# Shaping a minibinder for an ArsR-family regulator

The starting design is a helical minibinder of 78 residues. Its target is an ArsR-family DNA-binding transcriptional regulator from Cryobacterium, possibly just one domain of it.

Target sequence: MHADAHGAVTYDIVYLLPAVDVVAELANPVRMKIILALRETEMSANHLADIVDGSPRIVARQLARPSAAGIVAERNHGLRVFYCLANEHVADLAINGVLQAQHAVPTEPDTRPSP

Starting design: MSEEEKKRLKLLEQIDDLLGDVPIFRDPELYEKAKKEFEKQKTVDEILELGKKIAPKLPKEANQIAFGNRLKKYAAEQ

The predicted pose of the binder on its target:
Amino acid sequence: MHADAHGAVTYDIVYLLPAVDVVAELANPVRMKIILALRETEMSANHLADIVDGSPRIVARQLARPSAAGIVAERNHGLRVFYCLANEHVADLAINGVLQAQHAVPTEPDTRPSP
Amino acid sequence: MSEEEKKRLKLLEQIDDLLGDVPIFRDPELYEKAKKEFEKQKTVDEILELGKKIAPKLPKEANQIAFGNRLKKYAAEQ
């Protein structure tokens, strides 16, 4: 099911191409981890770097395209730059991706071999 | 001043920077309270232990993880 309100999801190419671009921005484990963290709260580049075990420069590089695409926004507090999600949609996509993957991963493996 | 006191003061500056990365400390009363609690600690180890106590109490899991990871890096630099 791809409808949301009133079943108004369109197959118009005008929206499908931008939608593919949004999905493509999630096709990176570092960016997914950042998006999931930003679902909880806005975060500085320093703290995002701590989450992904990287540097603030790597975080900024990873977020340049999502920011230009309007998926992530930047805010200033004093001299610090904080990132936040522009809306909940990209986070919902990331969460559903994780939930889908969890269906494929065993939570408790069977340790008794079968004859 | 002693080498230990130099390390303590450097760590307090690092902690102050770390507090600035957590949105809850934009509240000036909470920020000043946290800053004073860290400044009461007499040693690097006491400062790090207070940080470890505070991290899991932060309201958002992402901040808890990031704060804790930064503390581990500071501890490794000692």

The binder's helix 1 and the loop after it lie against the target's S44, H47, H77 and R80, while helix 4 runs from the target's E40 to D50 and I51. All structures and outcomes here come from computer prediction and scoring, with no experiment behind them. Each variant is compared with the template, the best design up to that point, and mutations always refer to the binder.

## Both sides of the interface

Q: Binder D21 hydrogen-bonds to target S44, rests on H47 and forms a salt bridge with R80. Binder R26 engages target E42 and H77, and binder I65 leans on target I51. What does D21E/R26K/I65A do?

A: It is inferior by the score, and the model cannot place it reliably. Keeping a charge does not guarantee keeping its geometry, and alanine offers less surface than isoleucine, but these effects cannot be separated.

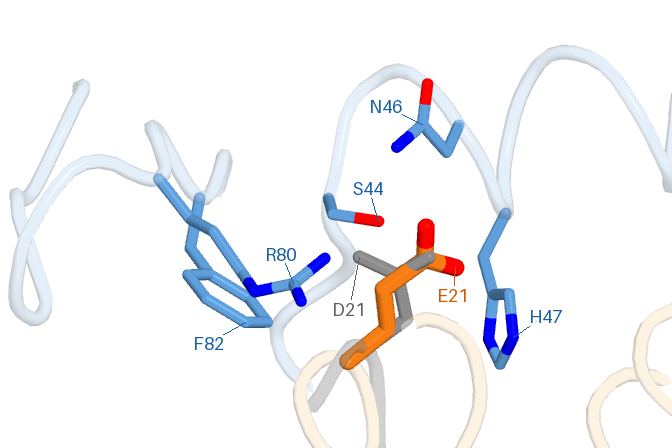
D21E is overlaid on the template's pose near target S44, H47 and R80, with the old side chain gray, the new one orange and target residues blue. Each close-up shows one of several predicted models, with close polar atoms joined by dashes; some don't hold up in repeat predictions, and the text doesn't count them.

Q: Binder A62 nestles against target A37, E40 and M43, and binder N63 grazes target T41, M43 and H47. What if both change along with D21, the partner of target R80, in D21E/A62D/N63D?

A: The modelled interface deteriorates, leaving no dependable pose. Two new carboxylates near the target's acidic E40 may be repelled.

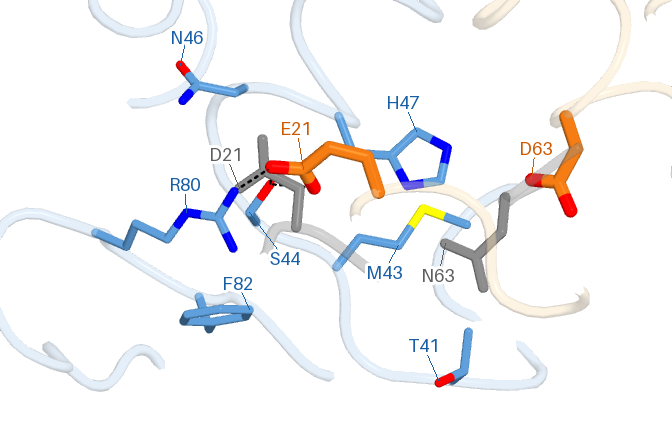
D21E and N63D are shown with target T41, M43, S44, H47 and R80.

Q: Binder D17 holds target R80 by a salt bridge and a backbone hydrogen bond. Binder E61 makes a backbone hydrogen bond with target E40, despite their like charges. How does D17T/E61L fare?

A: It is inferior by the score, with an uncertain placement. Removing the repulsion at position 61 may not make up for losing the charge at 17.

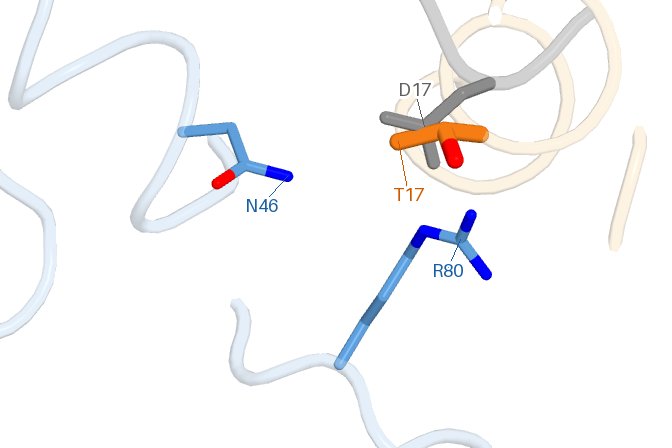
D17T is shown with target N46 and R80.

## Helix 4 and the end of helix 1

Q: Binder A62 sits close against target E40 and M43, and binder R70 forms a salt bridge with target D50. What follows from A62F/R70K?

A: The modelled interface deteriorates, and no clear pose emerges. Lysine keeps the positive charge, so the likelier problem is a bulky ring where only a methyl group sat.

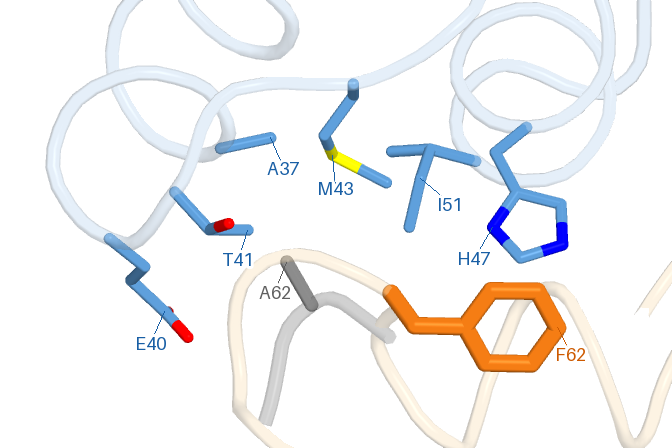
A62F is overlaid on the template's pose near target A37, E40 and M43.

Q: Binder D17 and K73 pair with target R80 and D50 respectively, while binder P23 brushes target T41, E42 and F82. How does D17F/P23R/K73Q compare?

A: By the score it is inferior, and its position is unresolved. It gives up the charges for two salt bridges and a proline that may stiffen the loop, and any of these could matter.

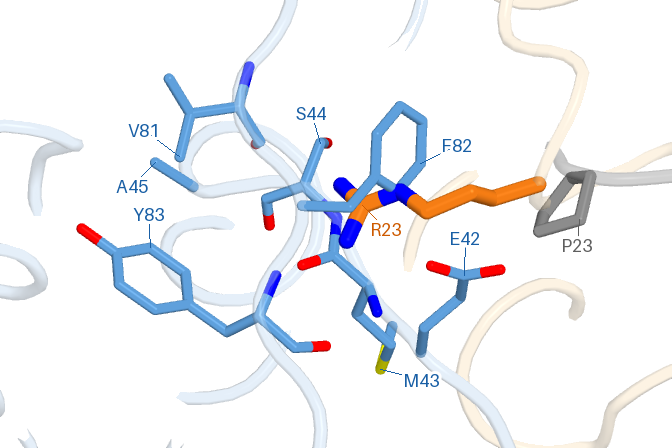
P23R is overlaid on the template's pose near target E42, S44 and F82.

Q: Binder G20 makes a backbone hydrogen bond with target R80, binder A66 lies on target H47 and I51, and binder R70 pairs with target D50. What about G20A/A66V/R70Q?

A: The modelled interface deteriorates, with no trustworthy pose. Enlarging two small residues could crowd the surface, and glutamine cannot form a salt bridge.

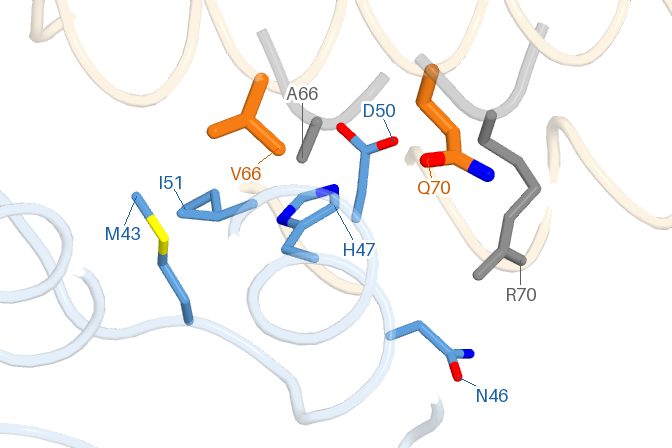
A66V and R70Q are shown with target H47, D50 and I51.

Q: Binder N69 hydrogen-bonds to the backbone of target D50, whose side chain pairs with binder R70. Binder G20 meets target R80. What does G20D/N69Y/R70S bring?

A: This variant is inferior by the score and cannot be placed with confidence. An acid near target R80 looks attractive, but glycine's backbone freedom and two contacts with target D50 are put at risk together.

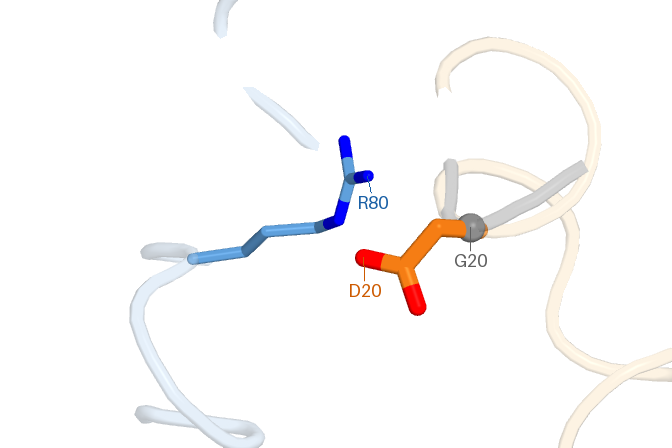
G20D is overlaid on the template's pose beside target R80.

## Around target H47, H77 and R80

Q: Binder L18 rests on target H47, binder D21 engages target S44, H47 and R80, and binder R26 reaches target E42 and H77. What happens with L18N/D21N/R26N?

A: The modelled interface improves greatly, and this becomes the template. N18 hydrogen-bonds to target H47. N21 hydrogen-bonds to target S44, N46 and R80, and makes a backbone hydrogen bond with H47. N26 hydrogen-bonds to target R75 and lies on H77 and F82.

Binder P23 also settles on target E42, while helix 4 loses its packing on target A37, E40 and I51. Short amides, which both donate and accept hydrogen bonds, seem to suit this polar surface, though no single mutation can take the credit.

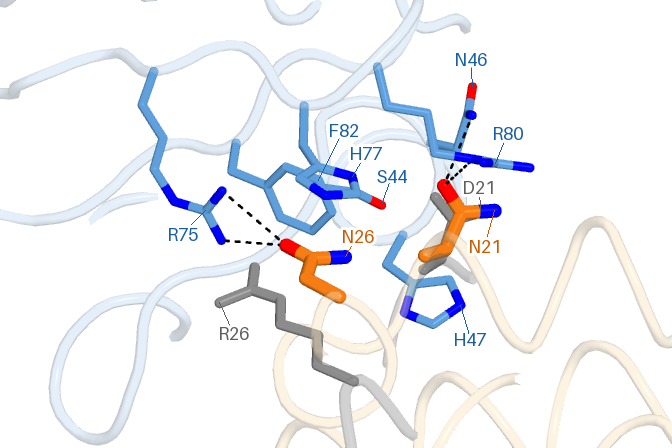
D21N and R26N are shown with target S44, N46, H47, R75, H77, R80 and F82.

Q: Binder N21 now bonds to target S44, N46, H47 and R80. Binder E61 still sits by target E40, and binder N63 skims target T41, E42 and M43. What does N21D/E61R/N63L do?

A: It is far inferior by the score, with no reliable pose. Both charge changes look complementary to the target, so suspicion falls on the leucine, although this variant cannot settle the matter.

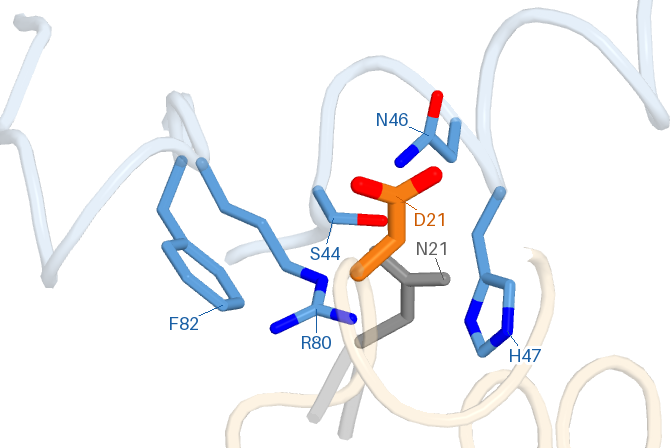
N21D is overlaid on the template's pose near target S44, N46, H47 and R80.

Q: Binder N21 lies among target S44, N46, H47 and R80, whereas binder K40, in helix 2, has no lasting target contact. How does N21D/K40E fare?

A: It is superior by the score and becomes the template. D21 keeps the hydrogen bonds with target S44, N46 and H47 and regains its salt bridge with R80. The binder's new E40 makes no steady contact. Binder R70 stops packing on target D50, and binder K73 loses its salt bridge there.

The restored charge pair plausibly explains the gain, though K40E may contribute. With D21 back, the earlier leap seems to owe more to N18, N26 or both.

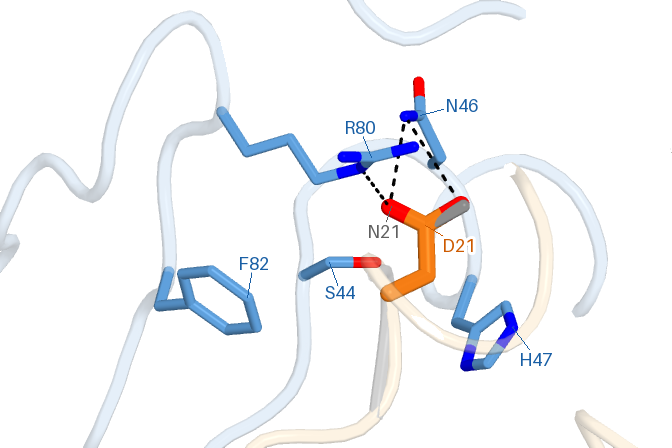
N21D is shown with target S44, N46, H47 and R80.

## The start of helix 4 and the loop

Q: Binder I54, in helix 3, has no steady target contact. Binder E61 bonds through the backbone with target E40, and binder N63 grazes target T41 to M43. What comes of I54F/E61R/N63L?

A: The modelled interface deteriorates sharply, and the placement becomes uncertain. E61R and N63L have now appeared together in two large losses, implicating one or both, although I54F might also disturb the fold.

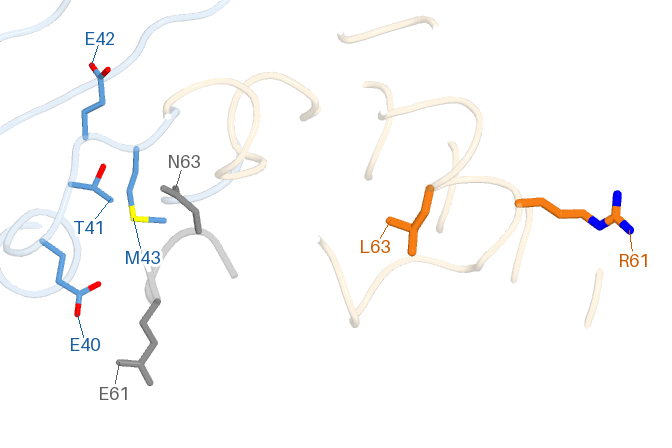
E61R and N63L are overlaid on the template's pose near target E40, T41, E42 and M43.

Q: Binder D17 pairs with target R80, binder N18 bonds to target H47, and binder N26 contacts target R75, H77 and F82. What about D17K/N18L/N26E?

A: By the score it is far inferior, and no firm pose remains. Lysine would face a like charge in target R80, and leucine cannot hydrogen-bond to H47. Any attraction between the new glutamate and target R75 is evidently not enough.

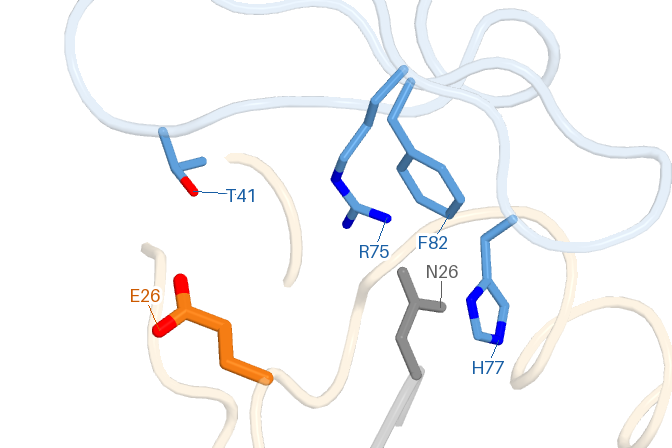
N26E is overlaid on the template's pose near target R75, H77 and F82.

Q: Binder N26 hydrogen-bonds to target R75 and rests on H77 and F82, while binder E61 lies beside target E40. How does N26A/E61K compare?

A: The modelled interface deteriorates greatly. A26 still touches target H77 but loses R75 and F82, whereas K61 keeps the backbone bond with target E40 and removes the like-charge pairing. This points to the missing asparagine as the likely cost.

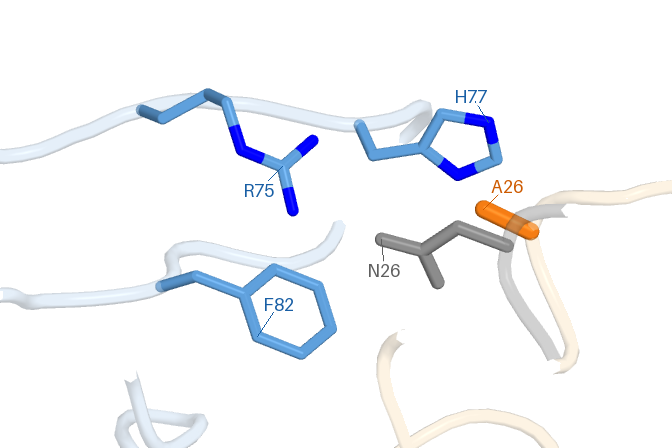
N26A is shown with target R75, H77 and F82.

Q: Binder L48, in helix 3, makes no steady target contact, and binder N63 only brushes target T41, E42 and M43. What does L48F/N63L do?

A: It is far inferior by the score, with no dependable pose. N63L now accompanies a large loss without E61R, which strengthens the case against it, though L48F may share the blame. Such light contacts do not explain the loss; asparagine might help shape the start of helix 4.

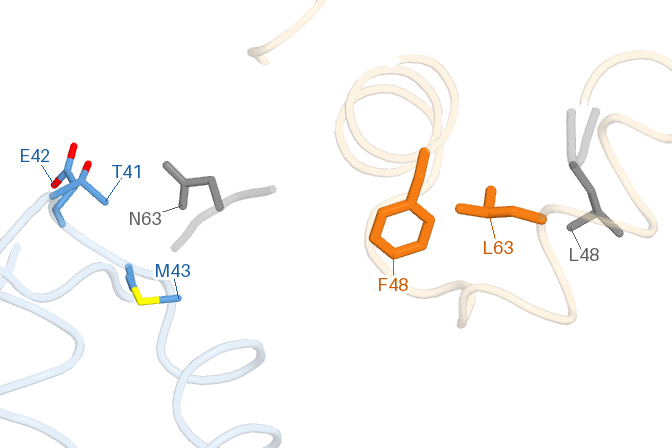
N63L and L48F are overlaid on the template's pose, with target T41, E42 and M43 drawn.

## Position 21 and the target's E40 patch

Q: Binder D21 engages target S44, N46, H47 and R80, and binder V22 lightly meets target H47 and F82. What follows from D21S/V22A?

A: The modelled interface deteriorates steeply, and the model cannot settle on a placement. Serine may be too short to span the partners that aspartate and asparagine both reach, and trimming V22 could loosen the loop.

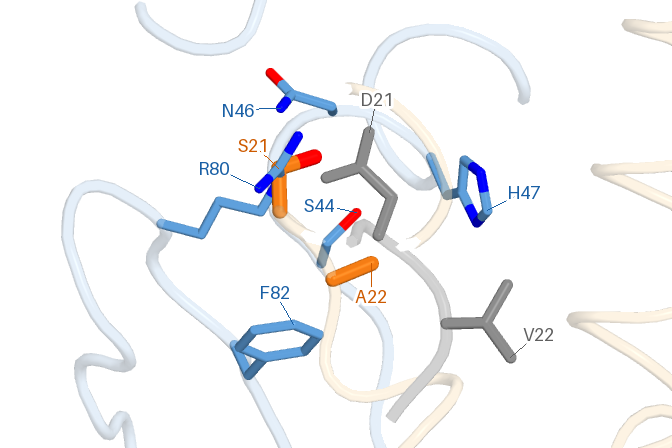
D21S and V22A are overlaid on the template's pose near target S44, N46, H47, R80 and F82.

Q: Binder A62 rests on target M43 and makes a backbone hydrogen bond with target E40, while binder F67 grazes target H47. How does A62R/F67N fare?

A: It is far inferior by the score and has no reliable pose. Acidic, aromatic and basic replacements at 62 have all accompanied losses, suggesting a shortage of room. Removing F67 could also weaken the binder's own packing.

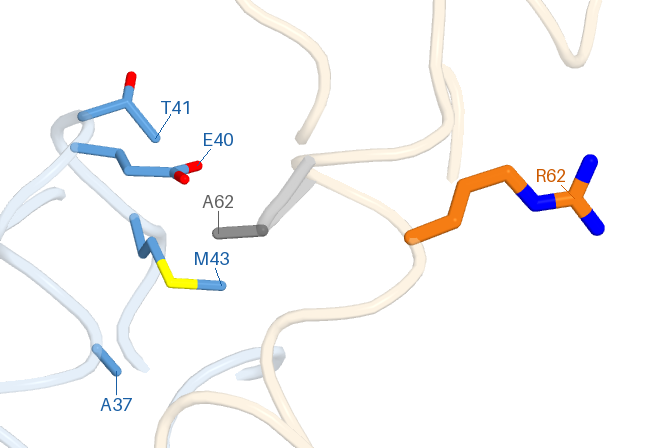
A62R is overlaid on the template's pose near target A37, E40, T41 and M43.

Q: Binder E37 and P56, in helices 2 and 3, have no steady target contacts. Binder E61 bonds through the backbone with target E40 and shares its charge. What does E37Q/P56E/E61R do?

A: The modelled interface improves, and the variant becomes the template. Q37 and E56 make no steady contact, and R61 only brushes target E40, without a salt bridge. Relief of repulsion may help, but the contacts do not fully explain the gain, and the two other mutations could act through the fold. Since E61R is tolerated here, N63L looks the likelier culprit where the two appeared together.

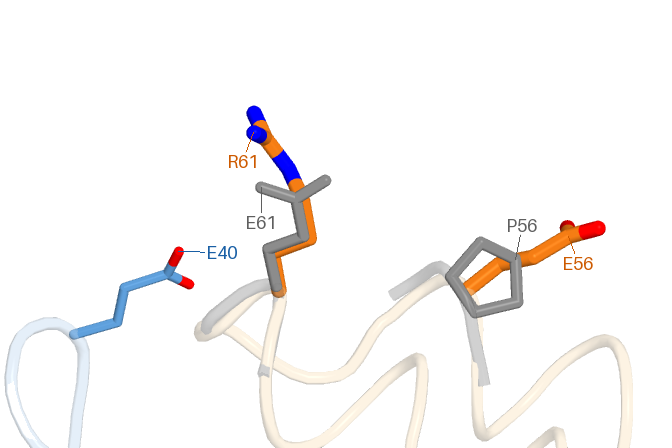
E61R and P56E are shown with target E40.

## What the target wants

That last template is the best design overall. It carries L18N, R26N, E37Q, K40E, P56E and E61R, with position 21 back at aspartate. It is far superior to the start by the score, and its interface is predicted with confidence.

Final design: MSEEEKKRLKLLEQIDDNLGDVPIFNDPELYEKAKKQFEEQKTVDEILELGKKIAEKLPKRANQIAFGNRLKKYAAEQ

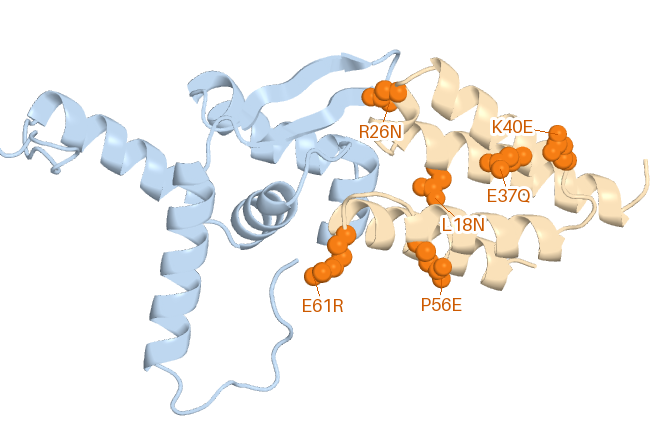
The final complex shows the target in pale blue, the binder in pale orange and the side chains that differ from the start as orange spheres.

The predictions favor short polar side chains along the binder's helix 1 and loop. Aspartates at 17 and 21 pair with target R80, and the one at 21 also bonds to target S44 and N46. Asparagine at 18 bonds to target H47, and asparagine at 26 bonds to target R75 while resting on H77 and F82. Binder P23 lies against target E42 and F82.

On the other side, they favor small alanines at 62 and 66 against target M43 and H47, with arginine at 70 pairing with target D50 and binder K60 resting on target T41. Position 61 may do better without an acid beside target E40.

The changes to avoid, each inferred from combined mutations, are larger residues at 20, 62 and 66, leucine at 63, loss of the acid at 17, glutamate or serine at 21, and alanine or a charged side chain at 26.